# Side-chain substitutions in a minibinder against TTC28

The target was the TTC28 protein of *Branchiostoma lanceolatum*.

Target sequence: MHRKQLHSPRTAIQYYEQHLALARQLMDRHEEGLAYNNLGLAHYEMGEYETALEWHQKHLKMSQESGDKTAQITAHQNIAASYGALGKLDLARSHYQSAMTIAMETGDKQEQEDIARSLGKLQ

Starting binder sequence: MSRLFSFLIFIIIIQNLSKSGASREERREYREELEDALRHDDGLQMDPRQRFFLRRAIRFFFSR

A model of the two together, with the target as the first chain:
Amino acid sequence: MHRKQLHSPRTAIQYYEQHLALARQLMDRHEEGLAYNNLGLAHYEMGEYETALEWHQKHLKMSQESGDKTAQITAHQNIAASYGALGKLDLARSHYQSAMTIAMETGDKQEQEDIARSLGKLQ
Amino acid sequence: MSRLFSFLIFIIIIQNLSKSGASREERREYREELEDALRHDDGLQMDPRQRFFLRRAIRFFFSR
């Protein structure tokens, strides 16, 4: 076990790619979606915002196909954060608004407050 | 040590053993050892969904 490699952002991405490959082999859509989310987050933390967008868009598509509202909220928020980091504020706002609509449907007040805070910071 | 770290390490072990070119008997031994490790995972702190996923992976690769 290579402890220093596990603390590397690039090593973490390699592990998430293995998770994704296994989820696909097992046809496990829930775990596939989690792998997309983690890959998106890892790339975002490395400043690779367009790559993060691609992973989070795969997560959104899968969560929409499965009807997983919680995953849809998460995917929209992460897409919005990525657009915000790219300076594409109108696109960021649109995705936060989509997340808010879904959060209102589910009645999740904590998510609604978090999304409202993010929208407010966009100006 | 996070749950995600333990989960990912277990995935790597499963995949490495699945690609080892093992005989049918060796694959059955891997299954038993991996299932035992999953049962005796006091320090792994995996949630039930992660455990279920790993059990399915073990069965997928090593039940034949």

All structures and outcomes described here were predicted by a model, and none was measured in an experiment.

## 1. Positions 9 and 57

With the starting binder as the template, changing isoleucine 9 to valine and alanine 57 to leucine had a strongly negative predicted effect. Ile9, in the binder's first helix, had rested against target Tyr15, and Ala57, in its third helix, against target Leu22. The variant could not be placed reliably. A larger residue at 57 may have crowded the interface, but the substitutions were not tested separately.

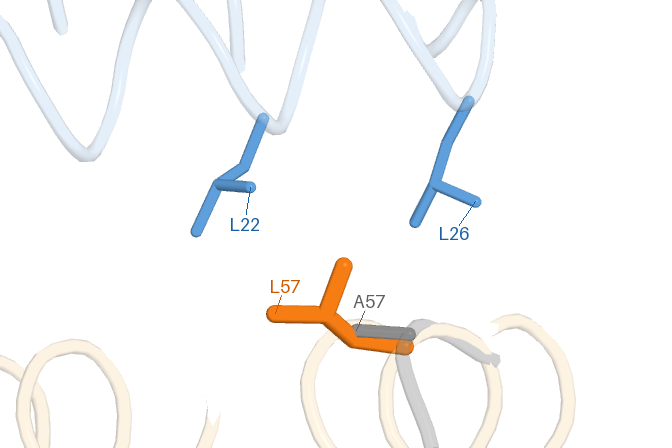
Alanine 57 to leucine near target Leu22 and Leu26, with the old side chain gray, the new one orange and target residues blue. Dashes in these pictures mark polar contacts in a single prediction; the text goes by what most predictions agree on, which may be fewer bonds.

## 2. Positions 49, 53 and 61

Arginine 49 to threonine, phenylalanine 53 to arginine and phenylalanine 61 to tyrosine together ranked far lower, and gave no dependable complex. In the template, Arg49 grazed target His30, Phe61 met Leu22, and Phe53 nestled among His19, Leu22, Ala23, Leu26, Asp28 and Glu31. Replacing that central ring with a flexible, charged chain plausibly sacrificed much nonpolar packing.

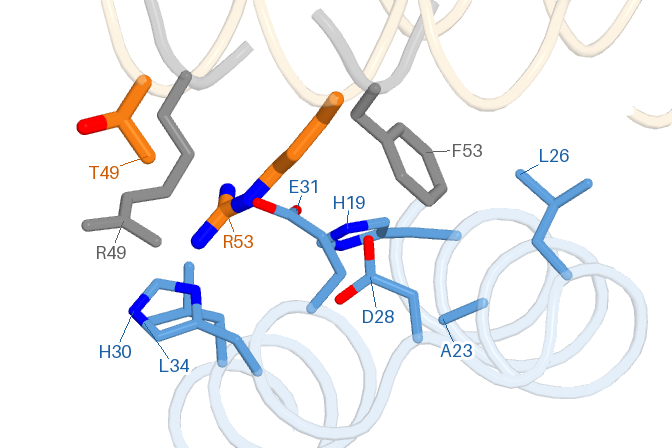
Phenylalanine 53 to arginine and arginine 49 to threonine, overlaid on the earlier pose near target His19, Leu26, Asp28 and His30.

## 3. Positions 12 and 61

The calculation favored isoleucine 12 to valine combined with phenylalanine 61 to leucine, and this design became the template. Val12 kept the contact with target Tyr15 but gave up Gln18, while Leu61 still lay against Leu22. Binder Phe60 additionally reached target Gln25. Smaller hydrophobic side chains may have let the helices settle more comfortably.

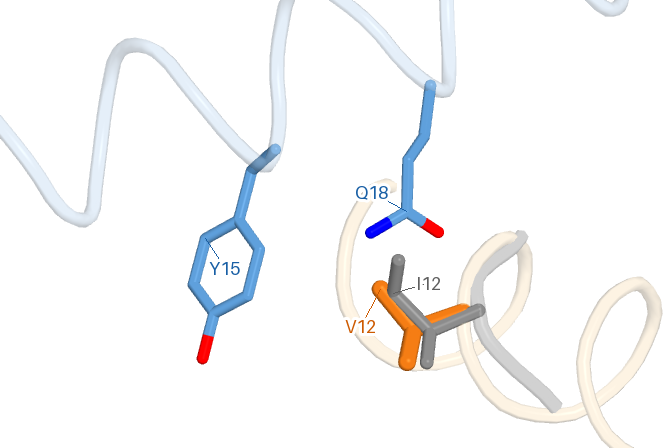
Isoleucine 12 to valine beside target Tyr15 and Gln18.

## 4. Positions 9, 24 and 46

Isoleucine 9 to valine, arginine 24 to proline and methionine 46 to phenylalanine ranked higher, and all were carried forward. Val9 only brushed target Tyr15. Positions 24, in the second helix, and 46, in a loop, made no lasting target contact before or after. Binder Arg56 gained packing against target Leu26, but the contacts did not clearly explain the improvement. That Val9 was tolerated here pointed toward Leu57 as the problem in design 1.

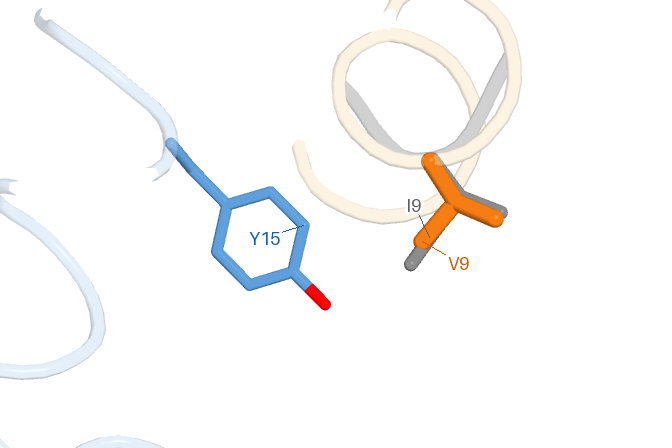
Isoleucine 9 to valine beside target Tyr15.

## 5. Positions 5, 11 and 53

A design with phenylalanine 5 to leucine, isoleucine 11 to proline and phenylalanine 53 to methionine was heavily disfavored. Its position on the target was uncertain. Phe5 had no stable contact in this template, whereas Ile11 sat against target His19 and Leu22. Proline lacks the backbone hydrogen needed within a helix, and methionine lacks the broad face of Phe53, so either could have been damaging.

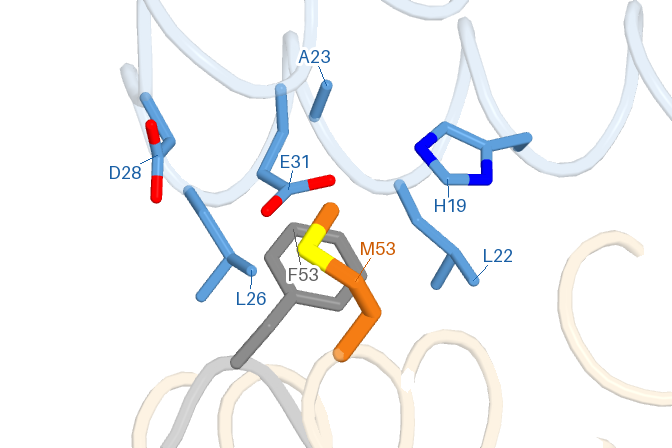
Phenylalanine 53 to methionine among target His19, Leu22, Ala23, Leu26, Asp28 and Glu31.

## 6. Positions 7 and 49

Phenylalanine 7 to leucine with arginine 49 to isoleucine ranked much worse. Phe7 had leaned on target His19, and Arg49 had come to pack against and hydrogen-bond with His30. No trustworthy arrangement emerged. The aliphatic replacements offered neither an aromatic ring nor a side-chain hydrogen bond, which may have mattered beside these histidines.

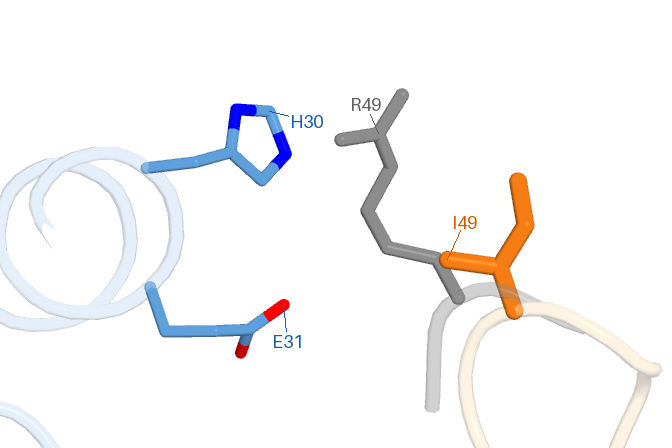
Arginine 49 to isoleucine, overlaid on the earlier pose near target His30 and Glu31.

## 7. Positions 4, 9 and 11

For leucine 4 to phenylalanine, valine 9 to isoleucine and isoleucine 11 to tyrosine, the predicted effect was sharply negative, and the binder's placement was unresolved. Leu4 and Val9 had only skimmed target Tyr16 and Tyr15, respectively, and Ile9 had been accommodated earlier. The likelier cause was therefore Tyr11, whose ring may have been too bulky beside target His19 and Leu22.

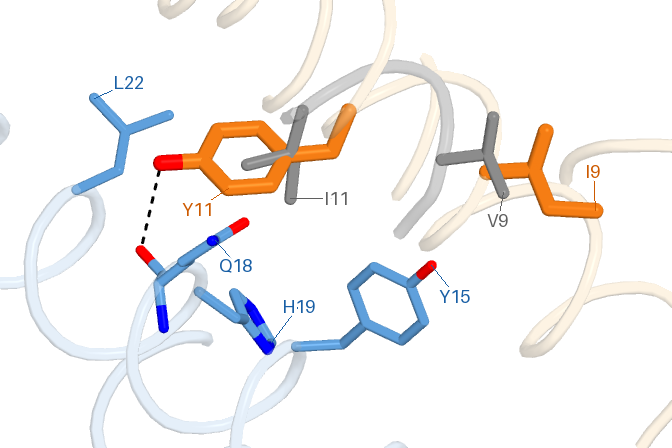
Isoleucine 11 to tyrosine and valine 9 to isoleucine near target Tyr15, Gln18, His19 and Leu22.

## 8. Positions 4 and 9

Leucine 4 to phenylalanine and valine 9 to glutamate ranked lower. Phe4 lost the light contact with target Tyr16, and Glu9 only grazed Gln5 and Tyr15, apparently finding no partner for its charge. The complex still formed in the model with Phe4 present, adding to the suspicion of Tyr11 in design 7.

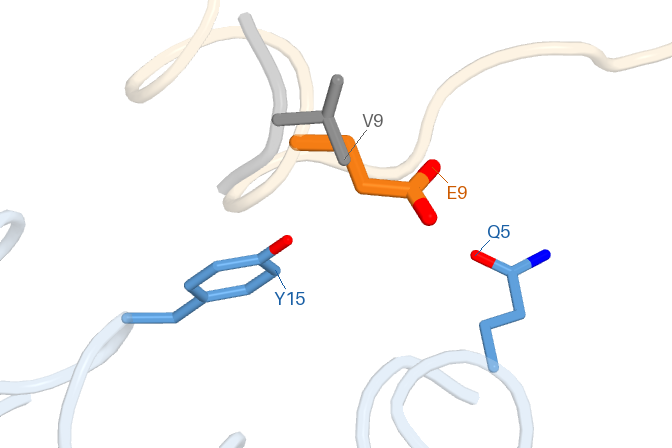
Valine 9 to glutamate near target Gln5 and Tyr15.

## 9. Positions 9 and 53

The calculation disfavored valine 9 to leucine paired with phenylalanine 53 to tyrosine. Leu9 remained marginal to target Tyr15. Tyr53 preserved the phenylalanine's contacts and added a hydrogen bond to the backbone of target Ala23, but binder Arg56 lost its packing on Leu26. The new bond may not have repaid the cost of burying a hydroxyl group, although Leu9 could also have contributed.

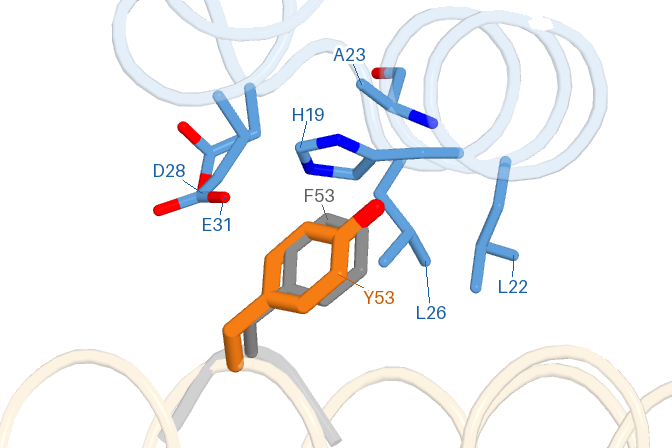
Phenylalanine 53 to tyrosine among target His19, Leu22, Ala23, Leu26, Asp28 and Glu31.

## 10. Positions 4, 8 and 49

Changing leucine 4 to methionine, leucine 8 to phenylalanine and arginine 49 to methionine ranked worse. Met4 had no persistent contact. Phe8 retained target Tyr15, Tyr16 and His19 and reached His2, while Met49 lost the hydrogen bond to His30 and only brushed it and Glu31. Binder Arg56 lost both its packing and its backbone hydrogen bond at target Leu26. These losses seemed to outweigh the larger ring's reach.

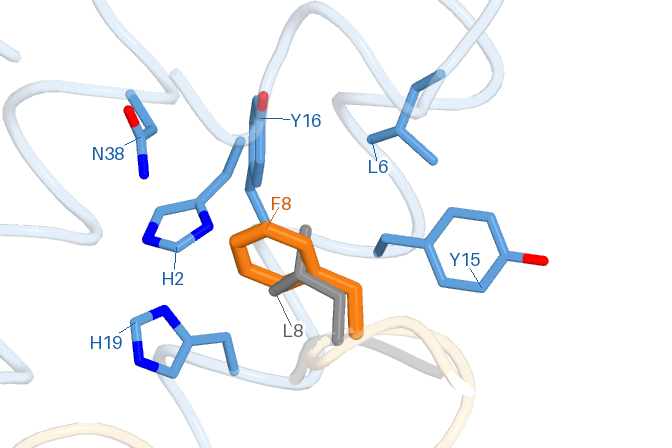
Leucine 8 to phenylalanine near target His2, Tyr15, Tyr16 and His19.

## 11. Positions 11, 56 and 57

Isoleucine 11 to threonine, arginine 56 to lysine and alanine 57 to lysine had a large negative predicted effect, leaving no credible docked structure. Arg56 had engaged target Leu26 and formed a salt bridge with Asp28. Lysine kept the charge but offered less versatile hydrogen bonding. Thr11 and Lys57 also put polar groups where nonpolar ones had met target Leu22, a probable mismatch.

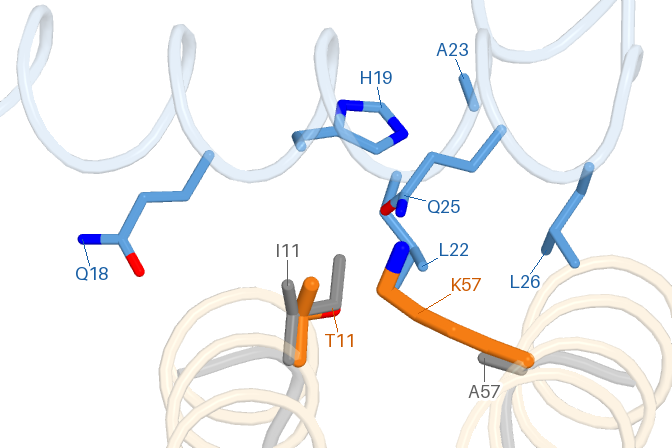
Isoleucine 11 to threonine and alanine 57 to lysine, overlaid on the earlier pose near target His19, Leu22 and Leu26.

## 12. Positions 11, 37 and 57

The combination of isoleucine 11 to leucine, alanine 37 to glutamate and alanine 57 to leucine ranked far lower. Leu11 kept target His19 and Leu22, Leu57 extended from Leu22 to Leu26, and position 37, in the second helix, stayed off the interface. Binder Gln15 gained a hydrogen bond to target Gln18, but binder Leu8 traded target His19 for Leu6, and Arg56 stopped packing on Leu26. Extra bulk at 57 may have displaced the neighboring helices.

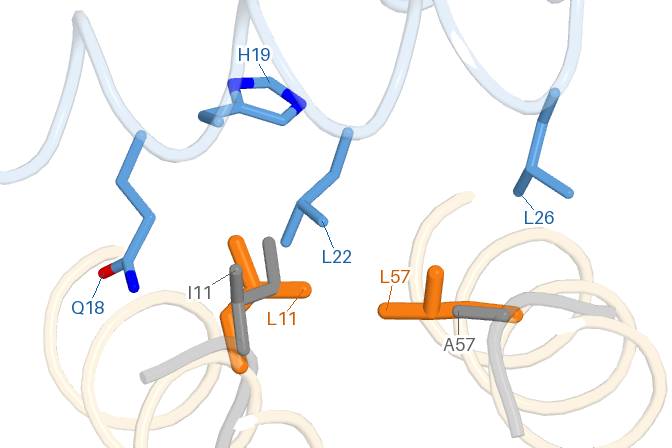
Isoleucine 11 to leucine and alanine 57 to leucine near target His19, Leu22 and Leu26.

## 13. Positions 7, 44 and 60

Phenylalanine 7 to tyrosine, leucine 44 to isoleucine and phenylalanine 60 to arginine left the ranking essentially unchanged, and the template was retained. Tyr7 kept target His19 and added a hydrogen bond to Glu31. Arg60 kept Leu26 and exchanged packing on Gln25 for a hydrogen bond to its backbone. Loop position 44 remained out of contact. Polar groups appeared acceptable at 7 and 60, without net benefit.

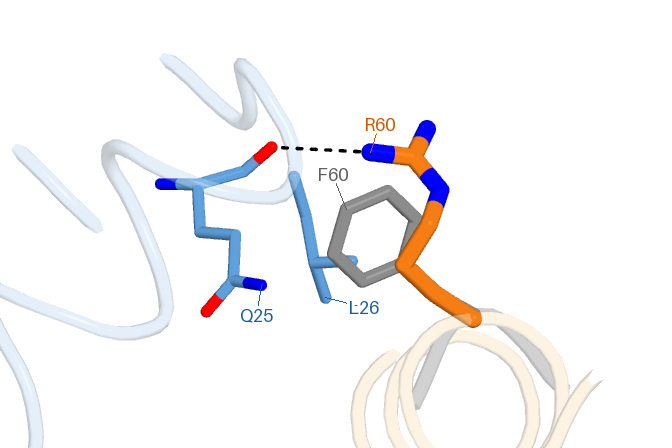
Phenylalanine 60 to arginine beside target Gln25 and Leu26.

## 14. Positions 8, 60 and 61

Leucine 8 to lysine, phenylalanine 60 to leucine and leucine 61 to valine were strongly disfavored. Lys8 stayed against target Tyr15 and Tyr16, hydrogen-bonding to the latter, but lost His19. Leu60 preserved its predecessor's contacts, while Val61 scarcely reached Leu22. Binder Gln15 gained packing on target Gln18 and Leu22, and Arg56 lost its hydrogen bond to Leu26. A partly buried charge at 8 and thinner packing at 61 were plausible causes.

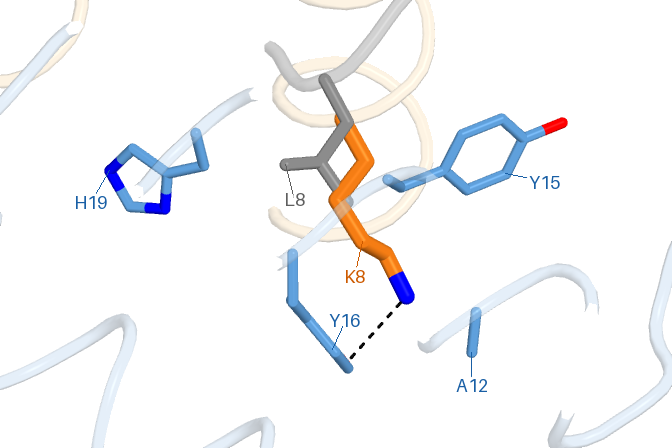
Leucine 8 to lysine near target Tyr15, Tyr16 and His19.

## 15. Positions 11 and 57

Isoleucine 11 to alanine with alanine 57 to leucine ranked much worse. Ala11 lost target His19 and hardly met Leu22, while Leu57 again spanned Leu22 and Leu26. Binder Leu4 and Gln15 gained interactions with target Tyr16 and Gln18, respectively, but Phe53 lost His19 and Arg56 lost its packing on Leu26. Bulk added on one helix apparently could not replace bulk removed from the other.

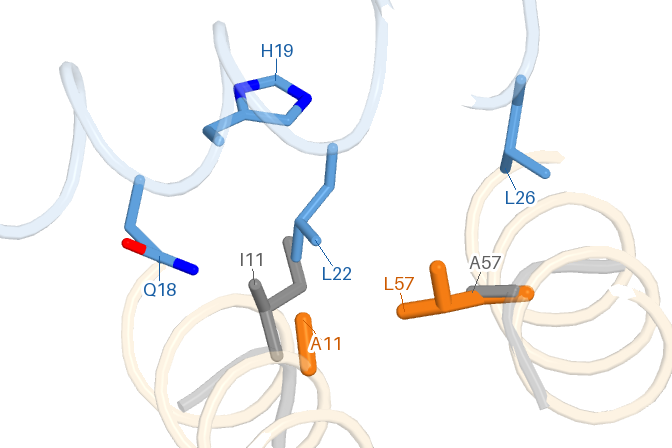
Alanine 57 to leucine and isoleucine 11 to alanine near target His19, Leu22 and Leu26.

## 16. Positions 6, 15 and 47

The predicted effect of serine 6 to arginine, glutamine 15 to aspartate and aspartate 47 to serine was positive, making this design the template. Positions 6, in the first helix, and 47, in a loop, had no sustained target contact in either form. Asp15 brushed target Gln18, whereas Gln15 had also brushed Leu22. Binder Phe5 gained target Tyr15, and Arg56 lost its hydrogen bond to Leu26. These small shifts did not account for the gain.

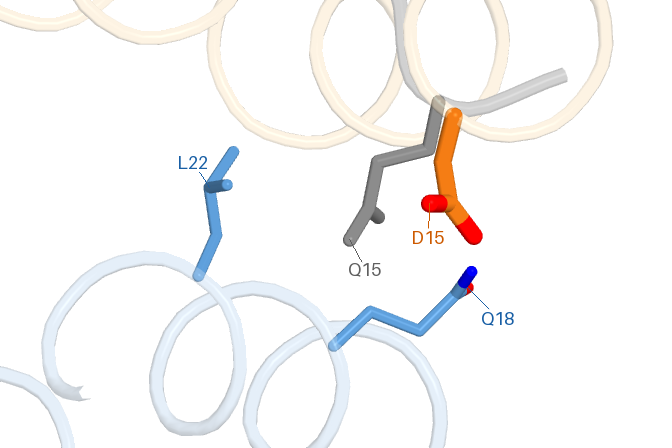
Glutamine 15 to aspartate near target Gln18 and Leu22.

## 17. Positions 5, 9 and 61

Phenylalanine 5 to arginine, valine 9 to isoleucine and leucine 61 to valine ranked lower. Arg5 kept target Leu6 and hydrogen-bonded to His7, but lost Tyr15. Ile9 and Val61 made only glancing contact with Tyr15 and Leu22, respectively, where their predecessors had packed. Although binder Ile11 gained target Gln18, reduced hydrophobic coverage probably dominated.

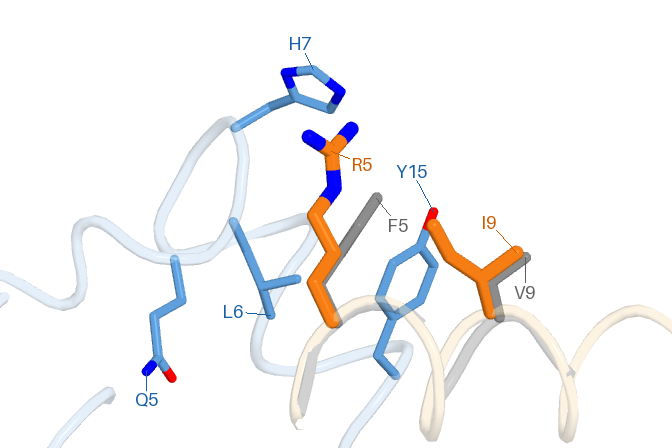
Phenylalanine 5 to arginine and valine 9 to isoleucine near target Leu6, His7 and Tyr15.

## The resulting binder

Design 16 was the best overall. It combined the substitutions of designs 3, 4 and 16, ranked far higher than the starting binder and had a confidently predicted interface.

Final binder sequence: MSRLFRFLVFIVIIDNLSKSGASPEERREYREELEDALRHDDGLQFSPRQRFFLRRAIRFLFSR

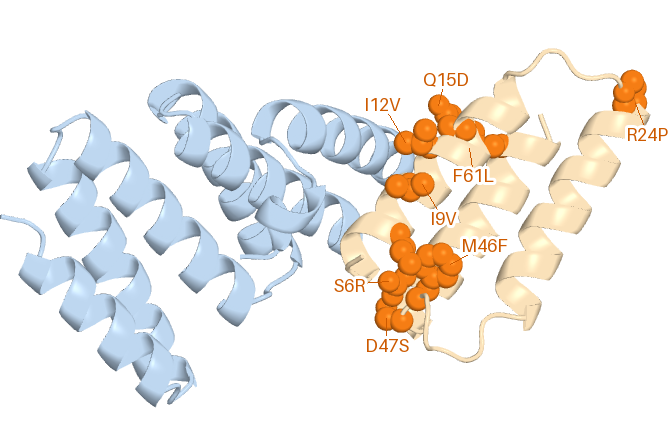
The final complex, with the target pale blue, the binder pale orange and side chains differing from the start shown as orange spheres.

## What the predictions favored

The predictions favored a largely hydrophobic face built from the binder's first and third helices. On the first, Phe5, Leu8, Val9 and Val12 gathered around target Tyr15, an aromatic ring at 7 met His19, and Ile11 bridged His19 and Leu22. On the third, Phe53 covered the patch from target His19 to Glu31, while a small Ala57 and a medium-sized Leu61 met Leu22. Phe60 lay on target Gln25 and Leu26, though arginine seemed tolerable there. Arginines suited the polar border, with Arg49 against target His30 and Arg56 paired with Asp28.

Every design that replaced Ile11 or enlarged Ala57 ranked far lower. Those that replaced Phe53 or Arg49, put a charge at 5, 8 or 9, or shortened Leu61 to valine also ranked lower. Because substitutions always came in groups, these individual preferences remained inferences. Overall, the calculation favored preserving a close nonpolar fit around target Tyr15, His19 and Leu22 over adding bulk or hydrogen bonds.